The target is large ribosomal subunit protein uL24, from Bacteria candidate phyla.

Target sequence (residues cited without a prefix): MRSNKIKTKKLKFHIKKNDLVEVITGEEKERRGRVLEIISEKTMAIVEGINLVKKHQRARSQTKPSGIVTVPAPIHVSNLVLICPKCGKKAKVRMERIENKRVRICRKCGESIE

Starting antibody Fv (heavy chain H: and light chain L:, each numbered sequentially): VH: QVQLVQSGPEVKKPGASVKVSCKASGYTFKKYFISWVRQAPGQGLEWLGWIYPRNGVTNYAQKFQGRVTMTTDTSTSTASMELRSLRSDDTAVYYCARESNLGADGSSSSFGFGFAPWGQGTLVTVSS VL: DIQMTQSPVSLSASVGDRVTITCRASQSGIWKYNWYQQKPGRAPKLLIYYAGKSQTGGPSRFSGRGSETEFSLTISSLQPEDFATYYCQQSSWQLWTFGQGTKLEIK

Co-folded model of the target and the binder:
Amino acid sequence: MRSNKIKTKKLKFHIKKNDLVEVITGEEKERRGRVLEIISEKTMAIVEGINLVKKHQRARSQTKPSGIVTVPAPIHVSNLVLICPKCGKKAKVRMERIENKRVRICRKCGESIE
Amino acid sequence: QVQLVQSGPEVKKPGASVKVSCKASGYTFKKYFISWVRQAPGQGLEWLGWIYPRNGVTNYAQKFQGRVTMTTDTSTSTASMELRSLRSDDTAVYYCARESNLGADGSSSSFGFGFAPWGQGTLVTVSS
Amino acid sequence: DIQMTQSPVSLSASVGDRVTITCRASQSGIWKYNWYQQKPGRAPKLLIYYAGKSQTGGPSRFSGRGSETEFSLTISSLQPEDFATYYCQQSSWQLWTFGQGTKLEIK
Repeated sequence: MRSNKIKTKKLKFHIKKNDLVEVITGEEKERRGRVLEIISEKTMAIVEGINLVKKHQRARSQTKPSGIVTVPAPIHVSNLVLICPKCGKKAKVRMERIENKRVRICRKCGESIE
Repeated sequence: QVQLVQSGPEVKKPGASVKVSCKASGYTFKKYFISWVRQAPGQGLEWLGWIYPRNGVTNYAQKFQGRVTMTTDTSTSTASMELRSLRSDDTAVYYCARESNLGADGSSSSFGFGFAPWGQGTLVTVSS
Repeated sequence: DIQMTQSPVSLSASVGDRVTITCRASQSGIWKYNWYQQKPGRAPKLLIYYAGKSQTGGPSRFSGRGSETEFSLTISSLQPEDFATYYCQQSSWQLWTFGQGTKLEIK
């Protein structure tokens, strides 16, 4: 069975680059980090300090030693919750149209979120 | 009470290595990143790298890549930093510091929220 | 790597003055920044975190502001105990960077 179910067609999510998010499931539950990248077609995000994996760098010149390179692996956005930058709480958002563009509004404090 | 206690001062010759240890208490050791920061006499703060005790993952500042190794021992709640091929300009006070738990709620560990607490510092002197 | 540039490098001010220290980052779009106070012979102390939040129980006269690439620490009414060196800090791609420091002398 393919992964072309309703979930894979959901392109509406409110987490953006530079948002502070918290992991809600798994080993890193309750850790927070800033979103570094959104991978929209896969509904995934790369989050600073989250889902870090060691990657042994391949051979380099003799003058520059090989080392462990740390990279954040993608995490599905369903495992993340937004932390409102205004009130600091875990919050869902609603979308409003304000004059020129859609704006995220924190459901907890009512403030706009860029 | 959260505390980081570092090993005592070291005097080394150029070309040697030094290992500074940092014993943590009062919190769940493997939950928080530990960073190492140094300060040469009269100079500013310089970050060397961090280690995540949960799985041993490290990230080093480019300047120290190849000369520094950070490790942890979760059974003793101890972080260690080894700096090799010492030079006179490695003379500094070396600090361990834990990532703060002052996330937006004040209850979660968070990358990017600074360092608290800090160890008391370890003076490493490199002289001929 | 991110570069952090603080200004001024040093400054002198009188008790009661309002002072502002600025830090400029080479990378934009980050609202989280931290400020530390360090007195001679002591480890740094975290004052301001997460886009200007004060550490719980810290003096209210310290405030942080900024967005994008420019961040400031303001002391609204300078006290004698504020003589210290101040450092800004931020992270990007799992790397931490400190500013070069600002020495605050009280006259």

All structures and binding effects described here are computed predictions, not measurements.

## Mutant 1: L:K32Q

L:K32Q, in CDR-L1, greatly reduces predicted binding. The lysine only grazes the target's R34 and E48. The glutamine mutant cannot be placed reliably on the target, so contacts offer no explanation. The starting Fv remains the working design.

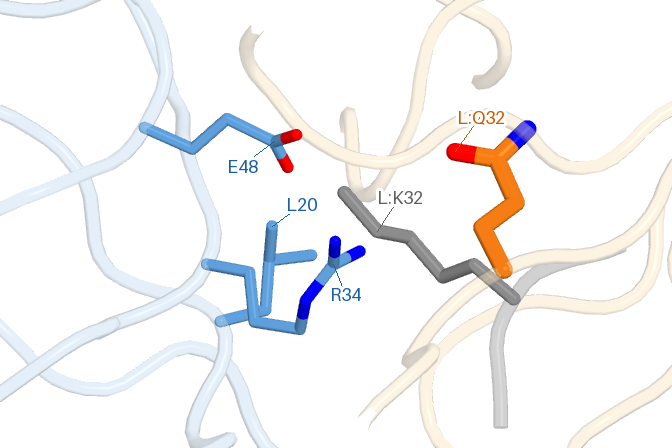
L:K32Q overlaid on the earlier pose near L20, R34 and E48, with the old side chain gray, the new one orange and target residues blue. Throughout, dashed lines are the polar contacts of just the one model drawn; the description keeps to bonds found in a majority of the models.

## Mutant 2: H:S109P

With H:S109P in CDR-H3, predicted binding is improved. Serine hydrogen-bonds to R31, whereas proline rests against it, and both form a backbone-to-backbone hydrogen bond with R32. Proline's ring may steady the loop for pairing with this target strand. The swap enters the working design.

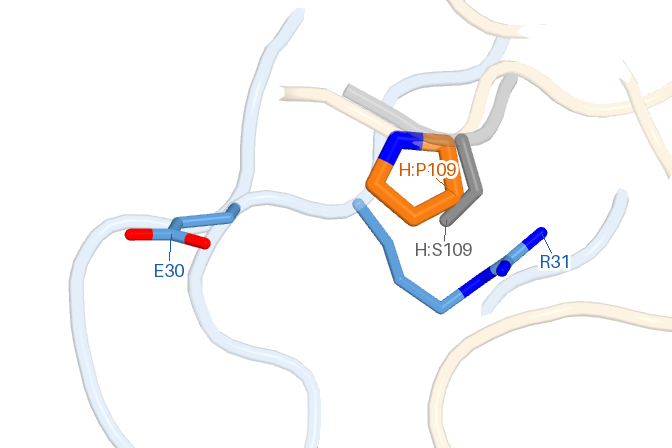
H:S109P with target residues E30 and R31.

## Mutant 3: H:P109W

H:P109W ranks far lower than the working design. Tryptophan gives up proline's contacts with R31 and R32 and lies against L20 and R34 as the antibody repositions. H:F111 also loses its backbone bond to R32, and H:F113 leaves L20. The indole is probably too bulky to preserve the pairing, and proline stays.

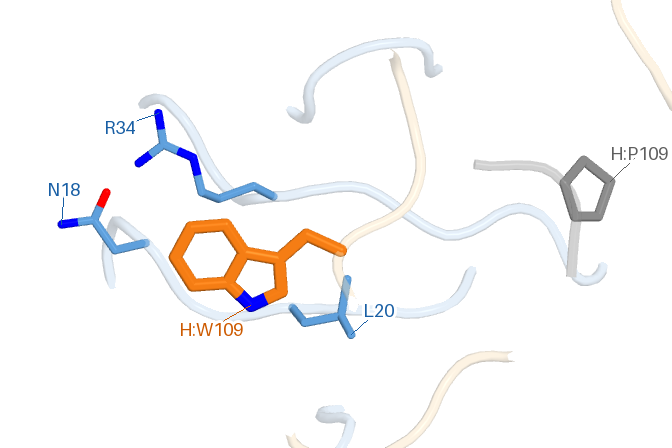
H:P109W near N18, L20 and R34, with the old binder overlaid on the new pose.

## Mutant 4: H:P109D and L:L95E

Together, H:P109D and L:L95E are expected to hurt binding severely. The first replaces the proline that engages R31 and R32; the second adds charge at a CDR-L3 position with no consistent target contact. No dependable binding geometry emerges, and neither swap can be blamed individually. Both are dropped.

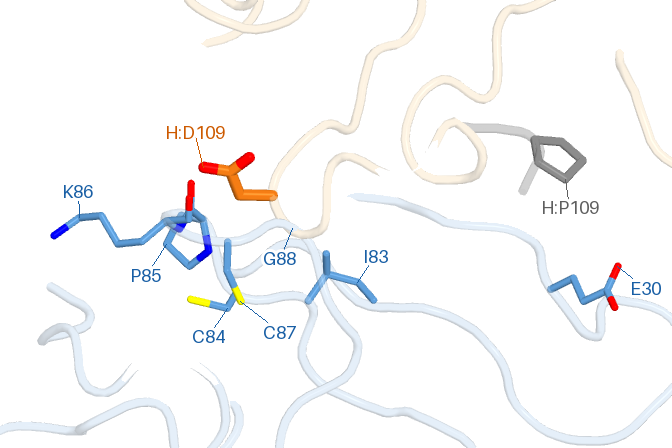
H:P109D overlaid on the earlier pose, with E30 and the stretch from I83 to G88.

## Mutant 5: H:F33W

H:F33W, in CDR-H1, is expected to be a much weaker binder. Both side chains touch R31 and L52, so the contacts do not account for the drop, although the larger ring may crowd the site. The working design keeps phenylalanine.

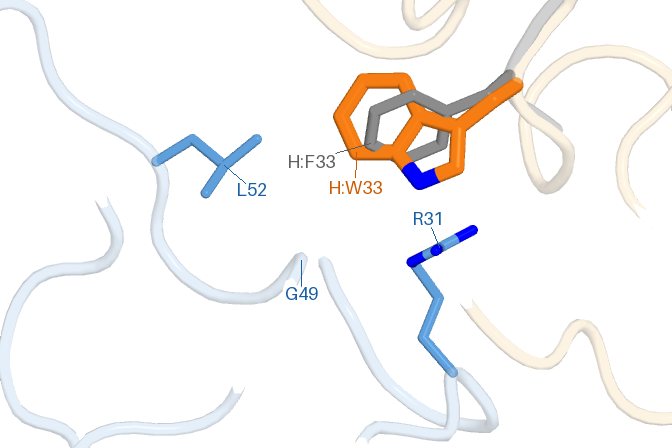
H:F33W with R31, G49 and L52.

## Mutant 6: H:S110M

Predicted binding is essentially unchanged by H:S110M. This CDR-H3 serine just brushes R32, while methionine reaches both R32 and L20. The added nonpolar contact brings no evident benefit, and the swap is not kept.

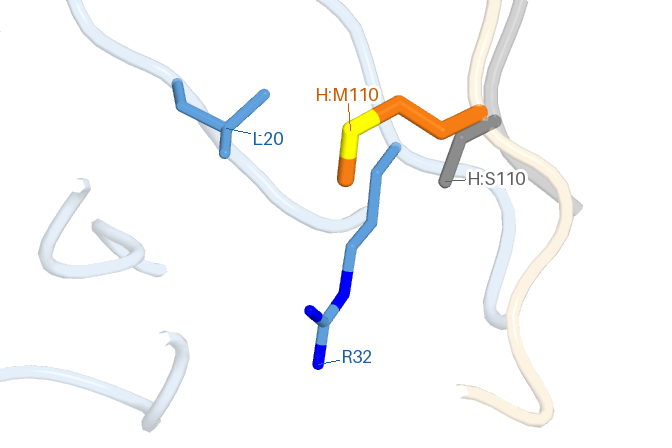
H:S110M with L20 and R32.

## Mutant 7: L:K32Q

L:K32Q, now made alongside H:P109, scores above the working design. Here the lysine forms a salt bridge with E48 but sits near the like-charged R34. Glutamine lies along R34 and hydrogen-bonds to it, plausibly relieving repulsion. L:S91 gains a hydrogen bond to E48, and L:W93 gains contacts with L36 and P72. The contrast with mutant 1 suggests that the swap depends on how CDR-H3 seats the antibody. It is carried forward.

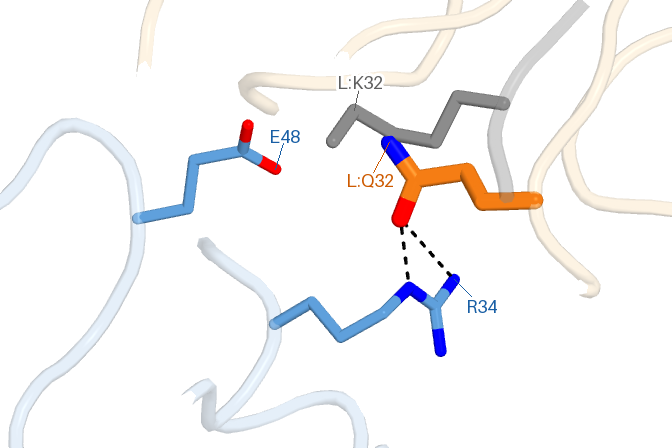
L:K32Q with R34 and E48.

## Mutant 8: H:G103W

H:G103W, in CDR-H3, sharply reduces predicted binding. Glycine has only marginal contact with R32, whereas tryptophan leans on R31. H:R54 gains a hydrogen bond to the E27 backbone, and L:Q32 loses its bond to R34. The loop may need glycine's small size or flexibility, and glycine is retained.

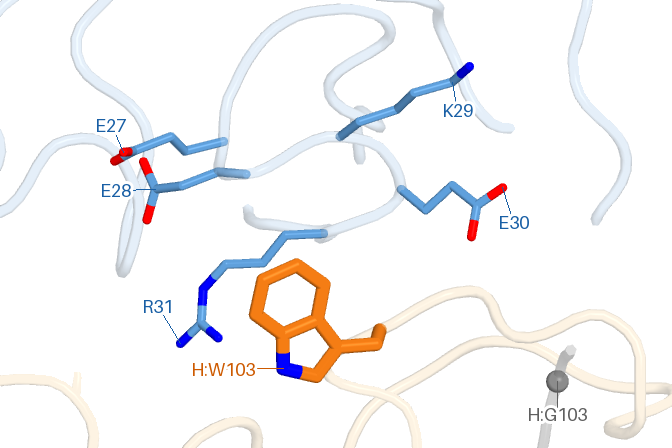
H:G103W beside residues E27 to R31, with the old binder overlaid on the new pose.

## Mutant 9: H:F111W

The CDR-H3 swap H:F111W scores far below the working design. Phenylalanine covers E48 and G49 while its backbone pairs with R32; tryptophan abandons all three for L20, and the antibody moves. H:Y52 gains a hydrogen bond to E28, but those from L:Q32 to R34 and L:Q94 to the G49 backbone disappear. The larger ring seems a poorer fit and is discarded.

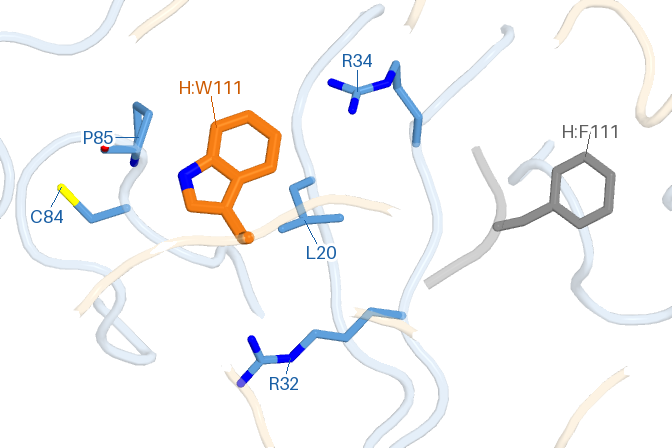
H:F111W near L20, R32, R34, C84 and P85, with the old binder overlaid on the new pose.

## Mutant 10: L:G29S

L:G29S, in CDR-L1, leaves predicted binding about level. Glycine skims N18, and serine makes no lasting target contact. The hydrogen bond from L:Q32 to R34 is lost without apparent cost, suggesting that it is dispensable. The working design stays as it is.

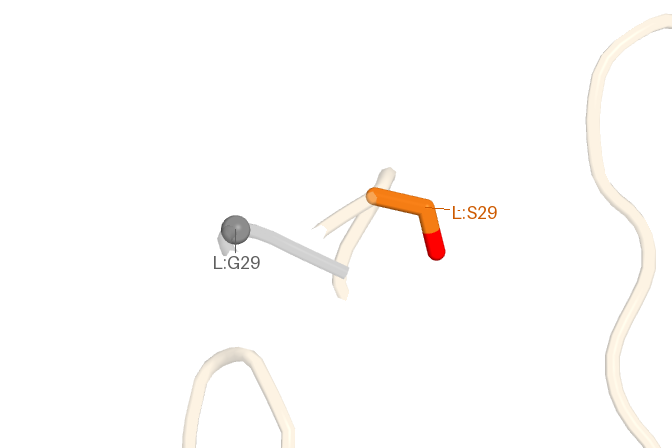
L:G29S with the old binder overlaid on the new pose and no target residue close enough to draw.

## Mutant 11: H:F33L and H:R54L

Combining H:F33L with the CDR-H2 swap H:R54L is expected to give a stronger binder. H:L33 gives up phenylalanine's contact with L52 and only grazes R31. H:L54 settles against E27 and E28, where arginine hardly reached E27.

The antibody adopts a different position, with H:Y52 touching L52 and E28 and hydrogen-bonding to the latter, perhaps using room freed by the smaller H:L33. On the light chain, L:Q32 and L:S91 lose their hydrogen bonds to R34 and E48, and L:Y50 leaves R34. This mutant alone cannot apportion the gain, and both swaps join the working design.

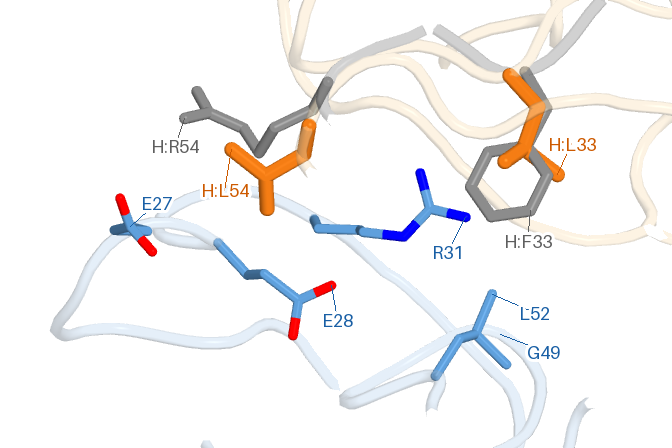
H:F33L and H:R54L with E27, E28, R31, G49 and L52.

## Mutant 12: H:V57L and L:Q94M

The pair H:V57L and L:Q94M ranks alongside the working design. In CDR-H2, leucine adds L52 to valine's contacts with K54 and T70. In CDR-L3, methionine trades glutamine's hydrogen bond to the T70 backbone for one from its own backbone to E48, and touches E48, G49, L52 and P72.

H:N59 picks up T70 and L:Q32 touches R34, but H:Y52 and H:L54 no longer rest on E28, and H:N55 loses its bond to the L52 backbone. Gains and losses may cancel, and neither swap is kept.

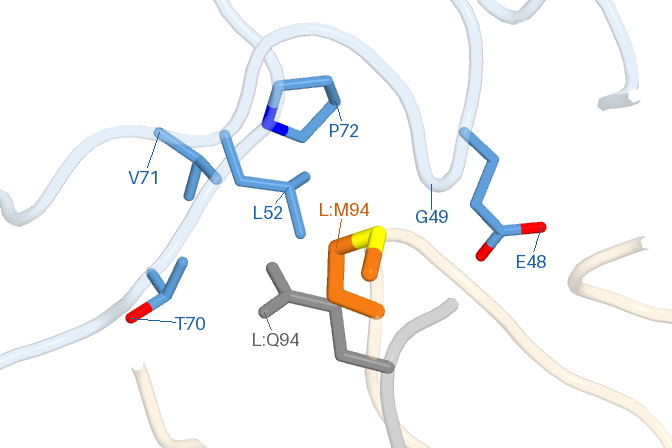
L:Q94M with E48, G49, L52, T70, V71 and P72.

## Mutant 13: H:L33F

Reverting with H:L33F reduces predicted binding. Phenylalanine restores the contacts with R31 and L52 that leucine largely lacks, but H:Y52 loses L52, H:L54 loses E28, and H:S108 loses a hydrogen bond to E22. This isolates a contribution from H:L33, probably through making room for its neighbors. Leucine stays.

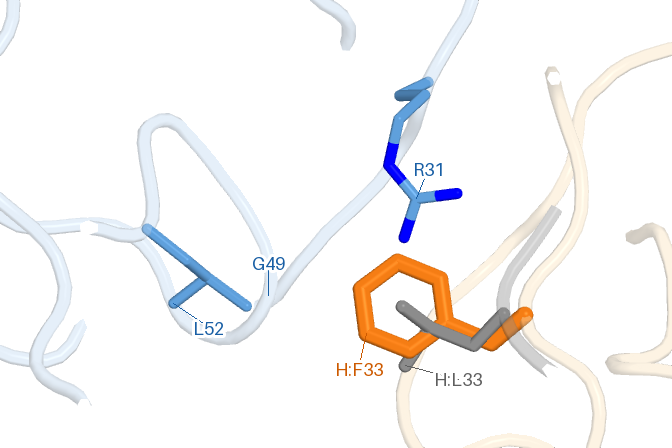
H:L33F with R31, G49 and L52.

## Mutant 14: H:F111W

Repeated on the current working design, H:F111W is expected to hurt. This time tryptophan preserves phenylalanine's contacts with R32, E48 and G49 and adds a hydrogen bond to E48, while H:Y52 loses its contact with L52. The penalty is milder than in mutant 9, but in both cases the extra bulk appears to disturb other contacts. Phenylalanine is retained.

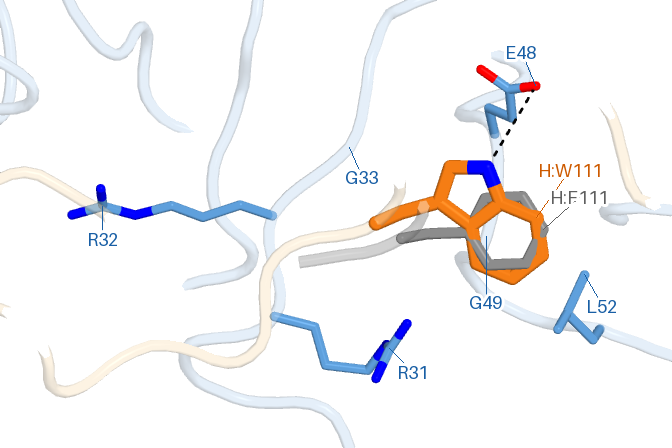
H:F111W with R31, R32, G33, E48, G49 and L52.

## Mutant 15: H:L33F and H:V57L

When H:L33F is paired with H:V57L, predicted binding is effectively unchanged. Phenylalanine again meets R31 and L52, and H:L57 adds L52 to the contacts with K54 and T70. H:T58 gains a backbone hydrogen bond to K54, and L:Q94 reaches L52 and P72, while H:Y52 and H:L54 lose nonpolar contacts. Comparison with mutant 13 suggests that H:V57L offsets the cost of phenylalanine. Neither swap is adopted.

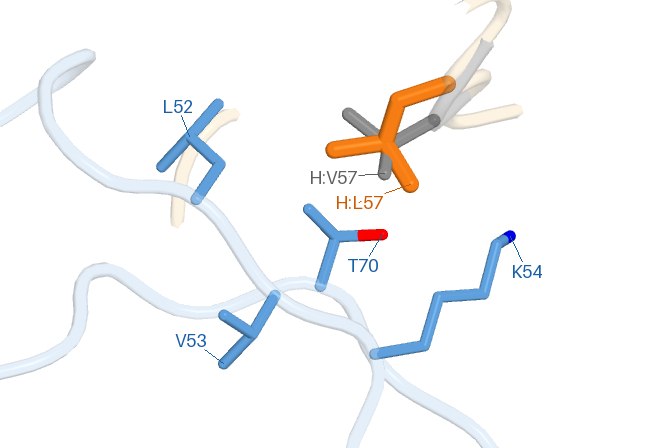
H:V57L with L52, V53, K54 and T70.

## The resulting design

The best design is mutant 11, which carries H:F33L, H:R54L, H:S109P and L:K32Q. It ranks far higher than the starting Fv, and its interface is predicted with confidence.

Final sequence: VH: QVQLVQSGPEVKKPGASVKVSCKASGYTFKKYLISWVRQAPGQGLEWLGWIYPLNGVTNYAQKFQGRVTMTTDTSTSTASMELRSLRSDDTAVYYCARESNLGADGSSPSFGFGFAPWGQGTLVTVSS VL: DIQMTQSPVSLSASVGDRVTITCRASQSGIWQYNWYQQKPGRAPKLLIYYAGKSQTGGPSRFSGRGSETEFSLTISSLQPEDFATYYCQQSSWQLWTFGQGTKLEIK

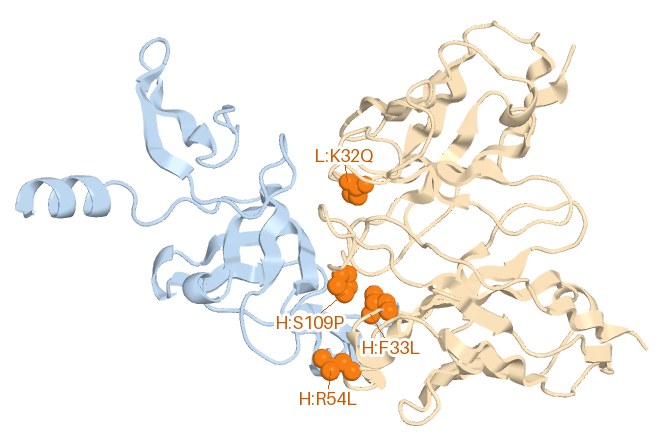
The final complex, with the target pale blue, the binder pale orange and side chains that differ from the start as orange spheres.

## What the predictions favor

The predictions favor a CDR-H3 that pairs its backbone with R32, using a compact proline at H:109 and phenylalanine at H:111 over E48 and G49. The neighboring R31 forms a salt bridge with H:E99 and a hydrogen bond with the backbone of H:K31, whose side chain pairs with E30.

Around L52, the preferred arrangement is leucine at H:33, with the aromatic H:W50 and H:Y52 supplying contact. H:Y52 and H:L54 also cover E28, though leucine at H:54 is never assessed alone. H:V57 and H:T58 engage T70, H:F113 and L:Y50 cover L20, and L:W93 meets L36 and E48. Near R34, neutral glutamine at L:32 is favored over lysine, but only with H:P109 in place.

The predictions argue against tryptophan at H:33, H:103, H:109 and H:111, and against the acidic pair H:D109 and L:E95. Extra contacts alone, as with methionine at H:110, bring no expected gain; side chains that leave their neighbors well seated appear to matter more.